# Designing a minibinder against a putative esterase

The target is a putative esterase from Gynuella sunshinyii.

Target sequence: MLADLVVQSRHNGVEPVFIGSSLGGFFAWQLAAEFAVKAVLVNPAVQPDISLQHYPDTVQNPYTGETLHINQNVIETLKKWRETRRIPNKQIMLVLQTGDEVLDYRDALSRFPVSQALIQPRGSHRFEQFETTLPAISHFLNLNK

Starting binder sequence: MKYLYNPKNKKGGMFLLSAKINGKLDIVVAALLIPPVSKEEEEQLEKIAEAFEKKYKVEFTFV

Folding the sequences together gives this model.
Amino acid sequence: MLADLVVQSRHNGVEPVFIGSSLGGFFAWQLAAEFAVKAVLVNPAVQPDISLQHYPDTVQNPYTGETLHINQNVIETLKKWRETRRIPNKQIMLVLQTGDEVLDYRDALSRFPVSQALIQPRGSHRFEQFETTLPAISHFLNLNK
Amino acid sequence: MKYLYNPKNKKGGMFLLSAKINGKLDIVVAALLIPPVSKEEEEQLEKIAEAFEKKYKVEFTFV
Repeated sequence: MLADLVVQSRHNGVEPVFIGSSLGGFFAWQLAAEFAVKAVLVNPAVQPDISLQHYPDTVQNPYTGETLHINQNVIETLKKWRETRRIPNKQIMLVLQTGDEVLDYRDALSRFPVSQALIQPRGSHRFEQFETTLPAISHFLNLNK
Repeated sequence: MKYLYNPKNKKGGMFLLSAKINGKLDIVVAALLIPPVSKEEEEQLEKIAEAFEKKYKVEFTFV
């Protein structure tokens, strides 16, 4: 699904860029590694195979009622990706708040030690005052007008 | 919140929003990948999308 978006956008002459938060950040990393697309990771999960162990084996989508299964195959696939996927340092910008109470921001810094980073003191996992990051993000994504 | 419900997301999981800026870039905002989704993370998705909509005069839509 996400890989199809990249292929289709480029086929239409449009370069895709990704902004992912939390687990969305993990998948944005994978896309940056595979397709060399730029990705901004906002308070990202960088080891979701470990982080997801805190959830039940099944979860329910609160909007559709659909049941999602977080089985061992999903965990092992995420672990394999975390352990084997290259680190696309040039394609990654980290956007972190040190007060993230869900994910330790130091784990993201350890995973991407030479990527560009915007690090704000305090804040939270939901990322307070996100609009303050837009100048740096816009510069990284070449969105200056 | 205008992004709380996606009628195309019948399997749950990730909410994906996209917008085209300057006719050349698709910005894809991937948020909230595993239920249960906290209200804080839903609000973060909305804040990210709204910040870009205001700055670039675009409208994000579900992928």

All structures and changes in binding described here are computed predictions rather than measurements.

## The second strand and the helix

The first candidate pairs A30D with I48E: by prediction, a far worse binder. In the starting design, A30 on the binder's second strand makes a backbone hydrogen bond with target I19, while I48 on the helix rests against target I19 and F130. The edited binder cannot be placed reliably on the target. Burying carboxylates among nonpolar side chains is a likely cause, though the two edits cannot be judged separately.

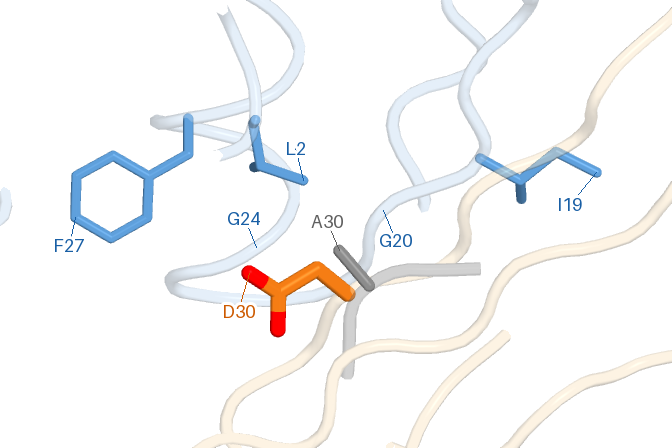
Binder edit A30D near target L2, I19, G20, G24 and F27, with the old side chain in gray, the new one in orange and target residues in blue. Throughout, dashed lines are the polar contacts of just the one model drawn; a bond that most other predictions lack is treated as absent in the text.

With V37E in place, the binder is predicted to match the starting design. V37, on the helix, has no consistent partner, whereas E37 lies against target Y55 and hydrogen-bonds to it. Meanwhile, binder E43 loses its packing against target R126, and binder Q44 loses its hydrogen bond to the backbone of target H125. The gains and losses may cancel, and the edit is not kept.

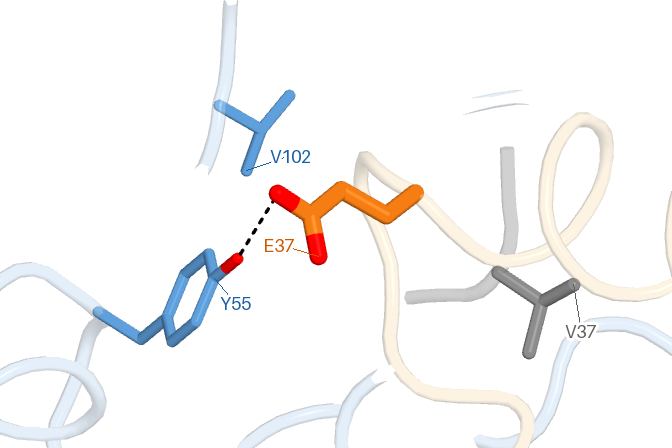
Binder edit V37E with target Y55 and V102.

Predicted binding under I27E is severely impaired. I27, on the second strand, sits against target V17 and I19, and with glutamate there no dependable bound arrangement emerges. These hydrocarbon side chains probably offer a charge nothing in exchange for the water it must shed. The starting design remains the best design so far.

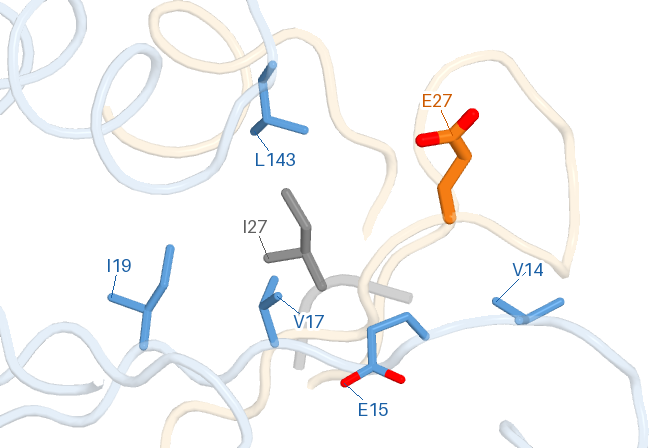
Binder edit I27E, overlaid on the earlier design's pose, with target V14, E15, V17, I19 and L143.

## Around target R126

Next comes E40D with K47L: a better binder, according to the prediction. Both positions lie on the helix. D40 still leans on target R126, although it sits near the like charge of target E101. K47 has no lasting contact, but L47 settles against target R126 and F130, and binder I34 gains contact with target Y55. Leucine suits both an aromatic ring and the aliphatic stem of arginine, which may explain the gain, but neither edit is tested alone. Both are carried forward.

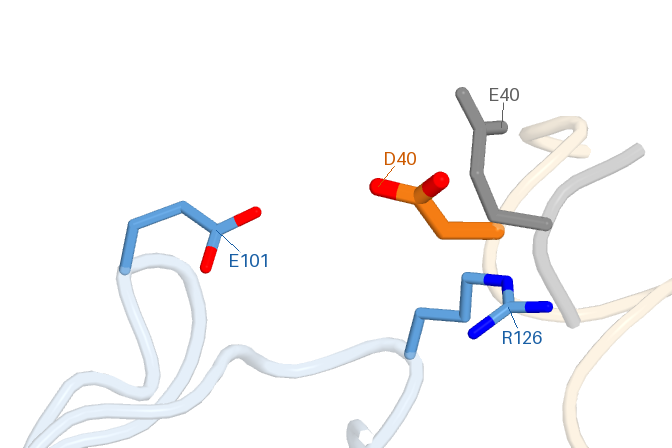
Binder edit E40D with target E101 and R126.

With K24F and Q44M in place, the binder is expected to underperform the best design so far. F24 keeps the second strand's backbone hydrogen bond to target E15. On the helix, Q44 hydrogen-bonds to target S21 and the backbone of H125, whereas M44 only fits against target S21, V42, H125 and R126. Binder V37 gains target Y55, while binder I34 loses it and binder L25 loses target V17. The missing hydrogen bonds may matter, though K24F could contribute. Both edits are dropped.

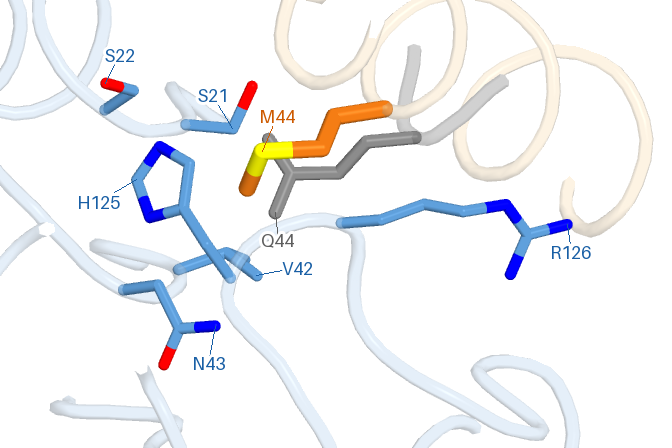
Binder edit Q44M among target S21, S22, V42, N43, H125 and R126.

Modelled binding under Q44H alone is impaired. Histidine contacts target S21, V42, R126 and F127 and hydrogen-bonds to the backbone of R126, but glutamine's bonds to S21 and H125 are gone. Packing also lapses between binder E43 and target R126, and between binder I48 and target V42. The site seems to favor glutamine's particular reach and amide geometry over polarity in general, and Q44 stays.

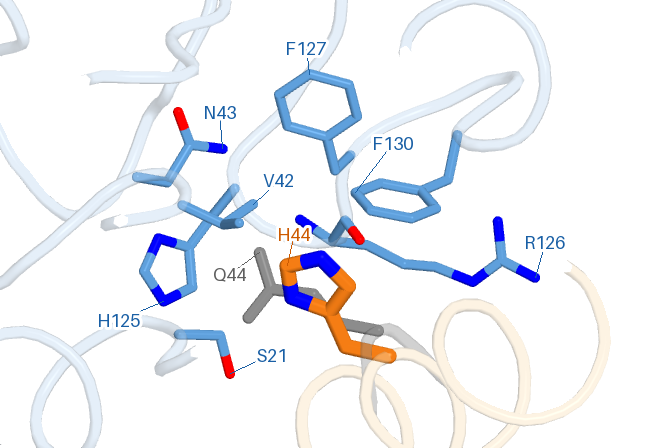
Binder edit Q44H among target S21, V42, H125, R126, F127 and F130.

## The loops and the helix face

The next candidate carries N9H: probably a neutral change in predicted binding. N9 lies in a binder loop without a regular partner, and histidine only grazes target T64. So marginal a contact presumably buries little surface, and the edit is left behind.

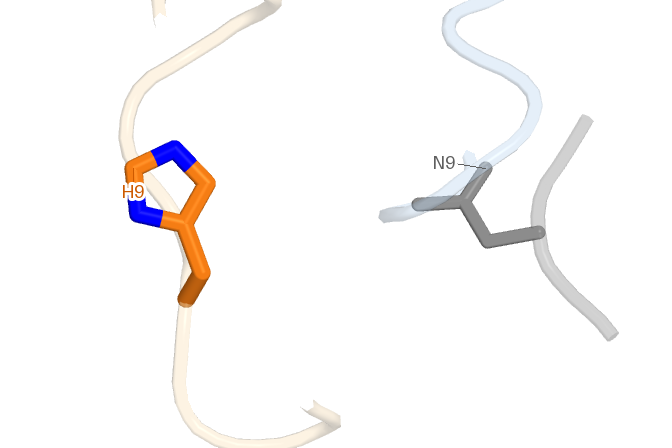
Binder edit N9H, with the old binder overlaid on the new pose and no target residue near enough to draw.

With I34E and E41S in place, the binder is predicted to fall behind the best design so far. Loop residue I34 nestles among target L23, L52 and Y55, while E34 scarcely reaches L23. On the helix, E41 hydrogen-bonds to target S22, while the shorter S41 merely brushes S21 and S22. Contacts elsewhere are both gained and lost. Either the lost nonpolar packing or the lost hydrogen bond could explain the result, and neither edit is kept.

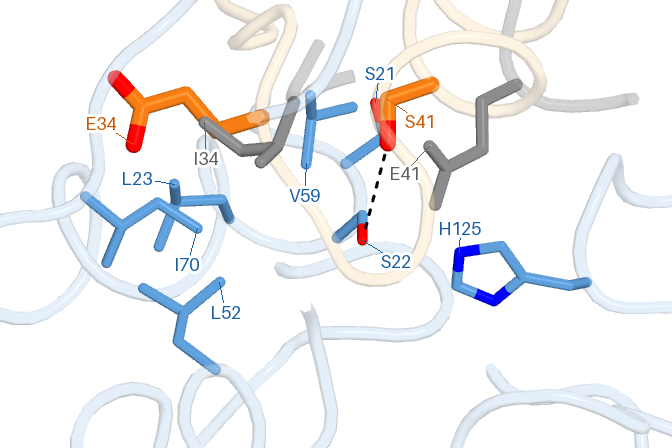
Binder edits I34E and E41S with target S21, S22, L23, L52, V59, I70 and H125.

Computed binding under D40T and I48F is greatly impaired. Beforehand, binder D40 touches target R126 and binder I48 fits against target V42 and F130. Afterward, the binder has no convincing position on the target. Phenylalanine is hydrophobic but may be too bulky for this space, although removing the aspartate beside R126 could also be responsible. The pair is discarded.

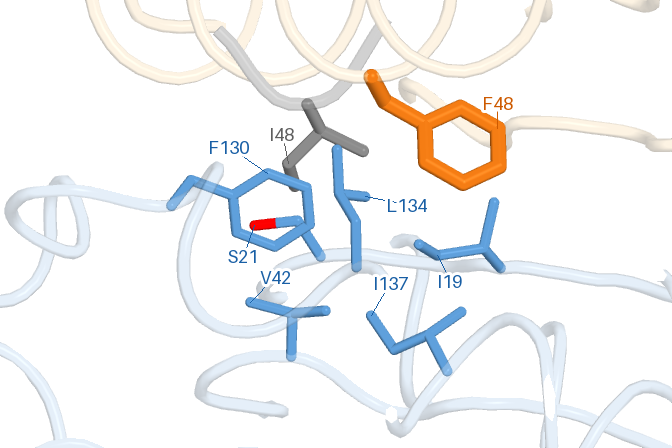
Binder edit I48F among target I19, S21, V42, F130, L134 and I137.

## The strands and the C-terminal tail

M14A with L25V follows: in the prediction, about as good a binder. Position 14, on the first strand, has no stable target contact with either side chain. On the second strand, V25 retains leucine's contacts with target V17 and L143 but not E15, and binder A30 gains a backbone hydrogen bond to target S21. The smaller aliphatic residue appears sufficient here. Neither edit is adopted.

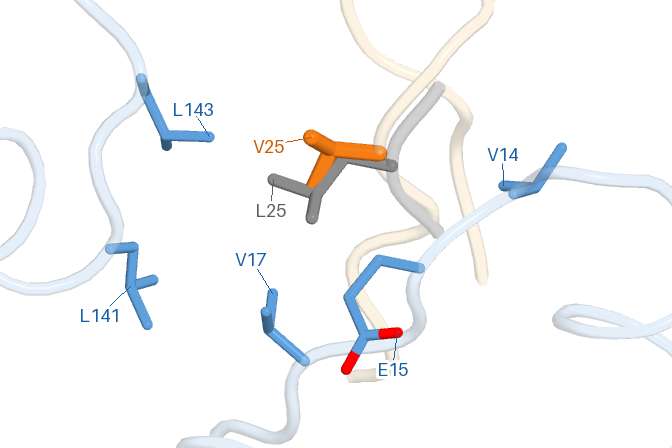
Binder edit L25V with target V14, E15, V17, L141 and L143.

With D26K and V28D in place, the binder is predicted to do far worse than the best design so far. Binder D26 and V28 pair through their backbones with the target strand at E15, V17 and I19. D26 also hydrogen-bonds to target S9 and touches V14, while V28 lies against target L5 and F18. No trustworthy complex is found for this candidate. Aspartate at 28 is a plausible cause, being charged and poorly suited to strands, but its effect is not isolated. Both edits are rejected.

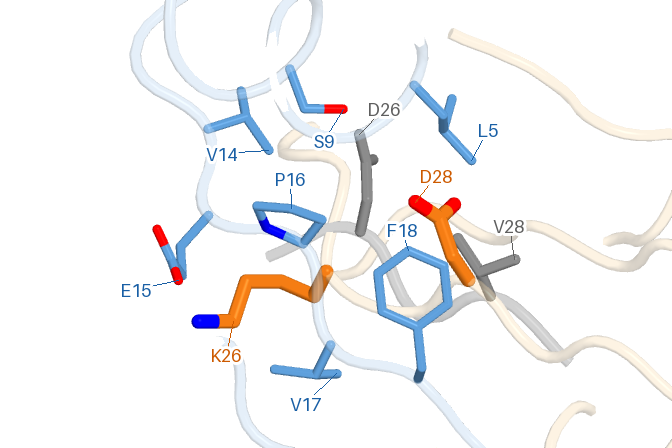
Binder edits V28D and D26K, overlaid on the earlier design's pose, with target L5, S9, V14, E15, P16, V17 and F18.

Predicted binding under N9D and F15R is preserved. Neither loop position 9 nor first-strand position 15 holds a steady contact in the best design so far or in this candidate, so the new charges can probably stay in water. Other contacts rearrange, with binder I48 trading target V42 for I19, for example. The edits are not carried forward.

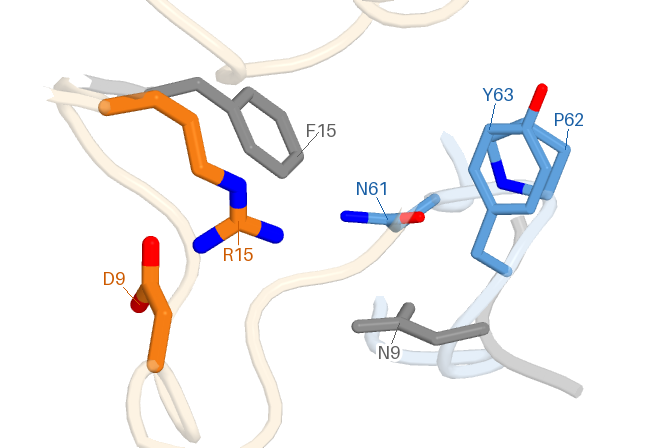
Binder edits F15R and N9D with target N61, P62 and Y63.

In the binder's tail comes F62V: likely a neutral change in modelled binding. Neither side chain engages the target consistently. Elsewhere, binder I48 picks up target I19, while binder I34 and F52 let go of target Y55 and F130, respectively. F62 is retained.

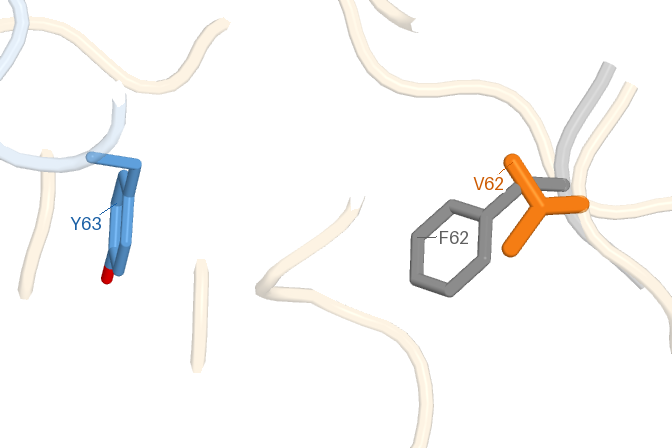
Binder edit F62V with target Y63.

With F62Q in place, the binder is expected to stay level with the best design so far. Glutamine also finds no regular partner. Binder L33 and I48 gain target Y63 and I19, respectively, and binder I34 loses target Y55. Since aromatic, aliphatic and polar residues fare alike, position 62 appears to contribute little. This edit is also set aside.

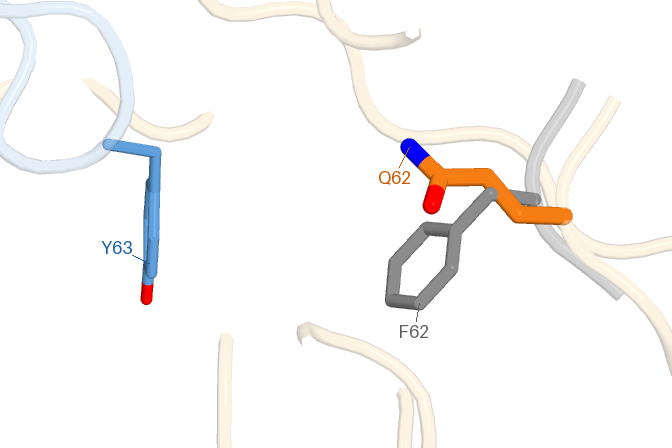
Binder edit F62Q with target Y63.

Predicted binding under D26L is greatly improved. Aspartate's contacts with target S9 and V14 give way to leucine packing against target V17 and I19, and the binder shifts its pose. The backbone pairing with target E15, V17 and I19 now runs through binder L25, I27 and V29 instead of the even-numbered positions, so the strand has slipped in register by one residue. Binder K24 now rests on target V17, and binder N22 contacts target L143 and hydrogen-bonds to its backbone.

Neighboring side chains on a strand point in opposite directions, so this slip changes their partners. L26 takes over the patch formerly covered by I27, which now faces target L5 and F18. Leucine probably permits a register that would otherwise bury a charge. D26L joins the best design so far.

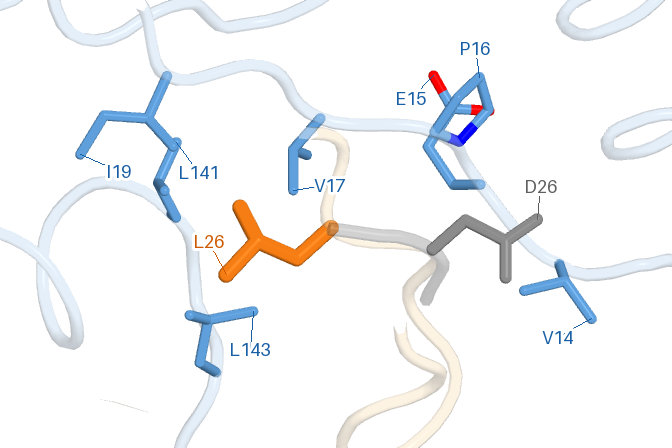
Binder edit D26L with target V14, E15, P16, V17, I19, L141 and L143.

## The start of the helix and the first strand

The next candidate introduces P36E: probably neutral for predicted binding. In the shifted pose, P36 near the start of the helix has no persistent contact, and E36 only skims target Y55. Among other adjustments, binder V37 gains target V102 while binder L47 loses target F130. The glutamate likely remains mostly solvated, and the edit is not kept.

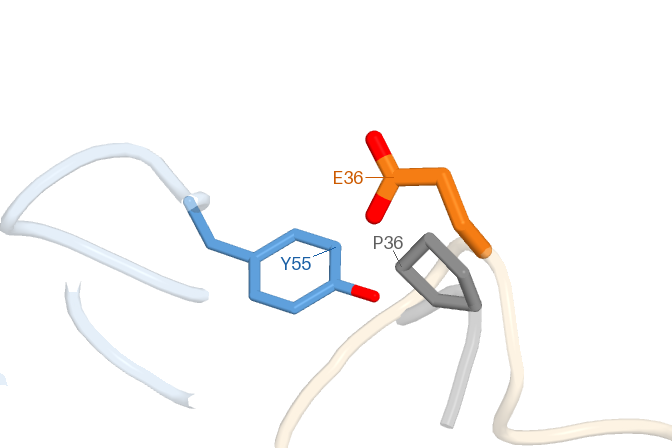
Binder edit P36E with target Y55.

With M14I and E43K in place, the binder is computed to match the best design so far. On the first strand, I14 lies against target F27 just as methionine does. On the helix, K43 still touches target R126 but cannot form glutamate's salt bridge, and binder L47 loses its contacts with target R126 and F130. Binder D40 now forms a salt bridge with R126, which may compensate. Neither edit is retained.

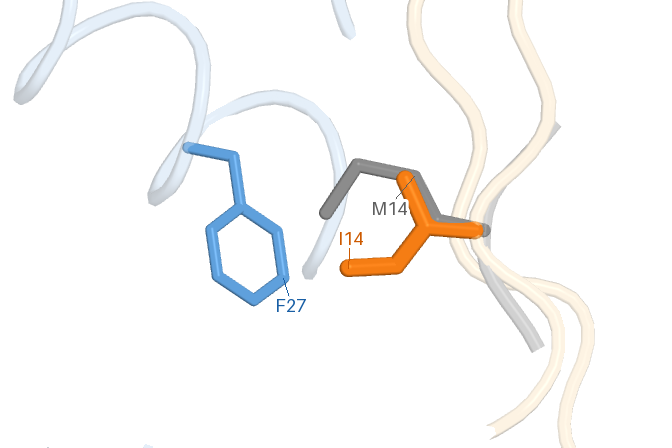
Binder edit M14I with target F27.

## The interface as a whole

The best design overall carries D26L, E40D and K47L. It is predicted to bind far better than the starting design, and its interface is modelled with confidence.

Final binder sequence: MKYLYNPKNKKGGMFLLSAKINGKLLIVVAALLIPPVSKDEEEQLELIAEAFEKKYKVEFTFV

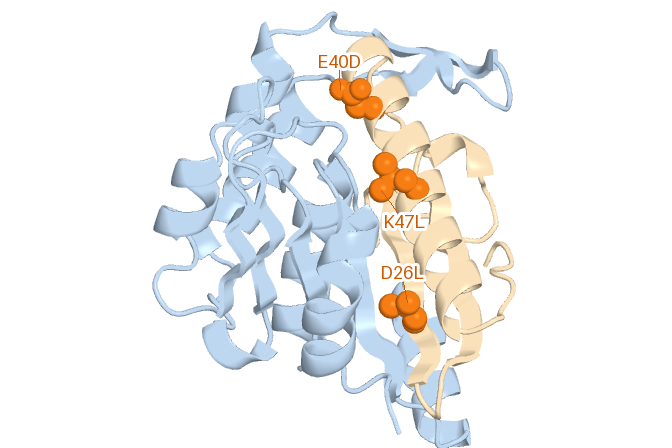
The whole final complex, with the target in pale blue, the binder in pale orange and the side chains that differ from the start as orange spheres.

The predictions favor a binder strand that pairs with the target backbone at E15, V17 and I19 and is hydrophobic on both faces. Binder L26 covers target V17 and I19, while binder L25, I27 and V29 cover the side formed by target L5 and F18. Beyond the strand, a nonpolar residue at binder position 34 suits target Y55 and its neighbors.

On the helix, the favored design sets nonpolar L47, I48, A51 and F52 against the target surface around I19, F130 and L134. Polar side chains belong where they have specific partners: binder Q44 with target S21 and the H125 backbone, probably binder E41 with target S22, and perhaps an acid at binder position 40 or 43 near target R126. Binder positions 9, 36 and 62 tolerate the substitutions tried without benefiting from them.

The predictions argue against putting charges into the middle of the pairing strand and against replacing Q44 with methionine or histidine. Less certainly, because these edits come in pairs, they also disfavor glutamate in place of I34 and either a charge or a bulky ring in place of I48.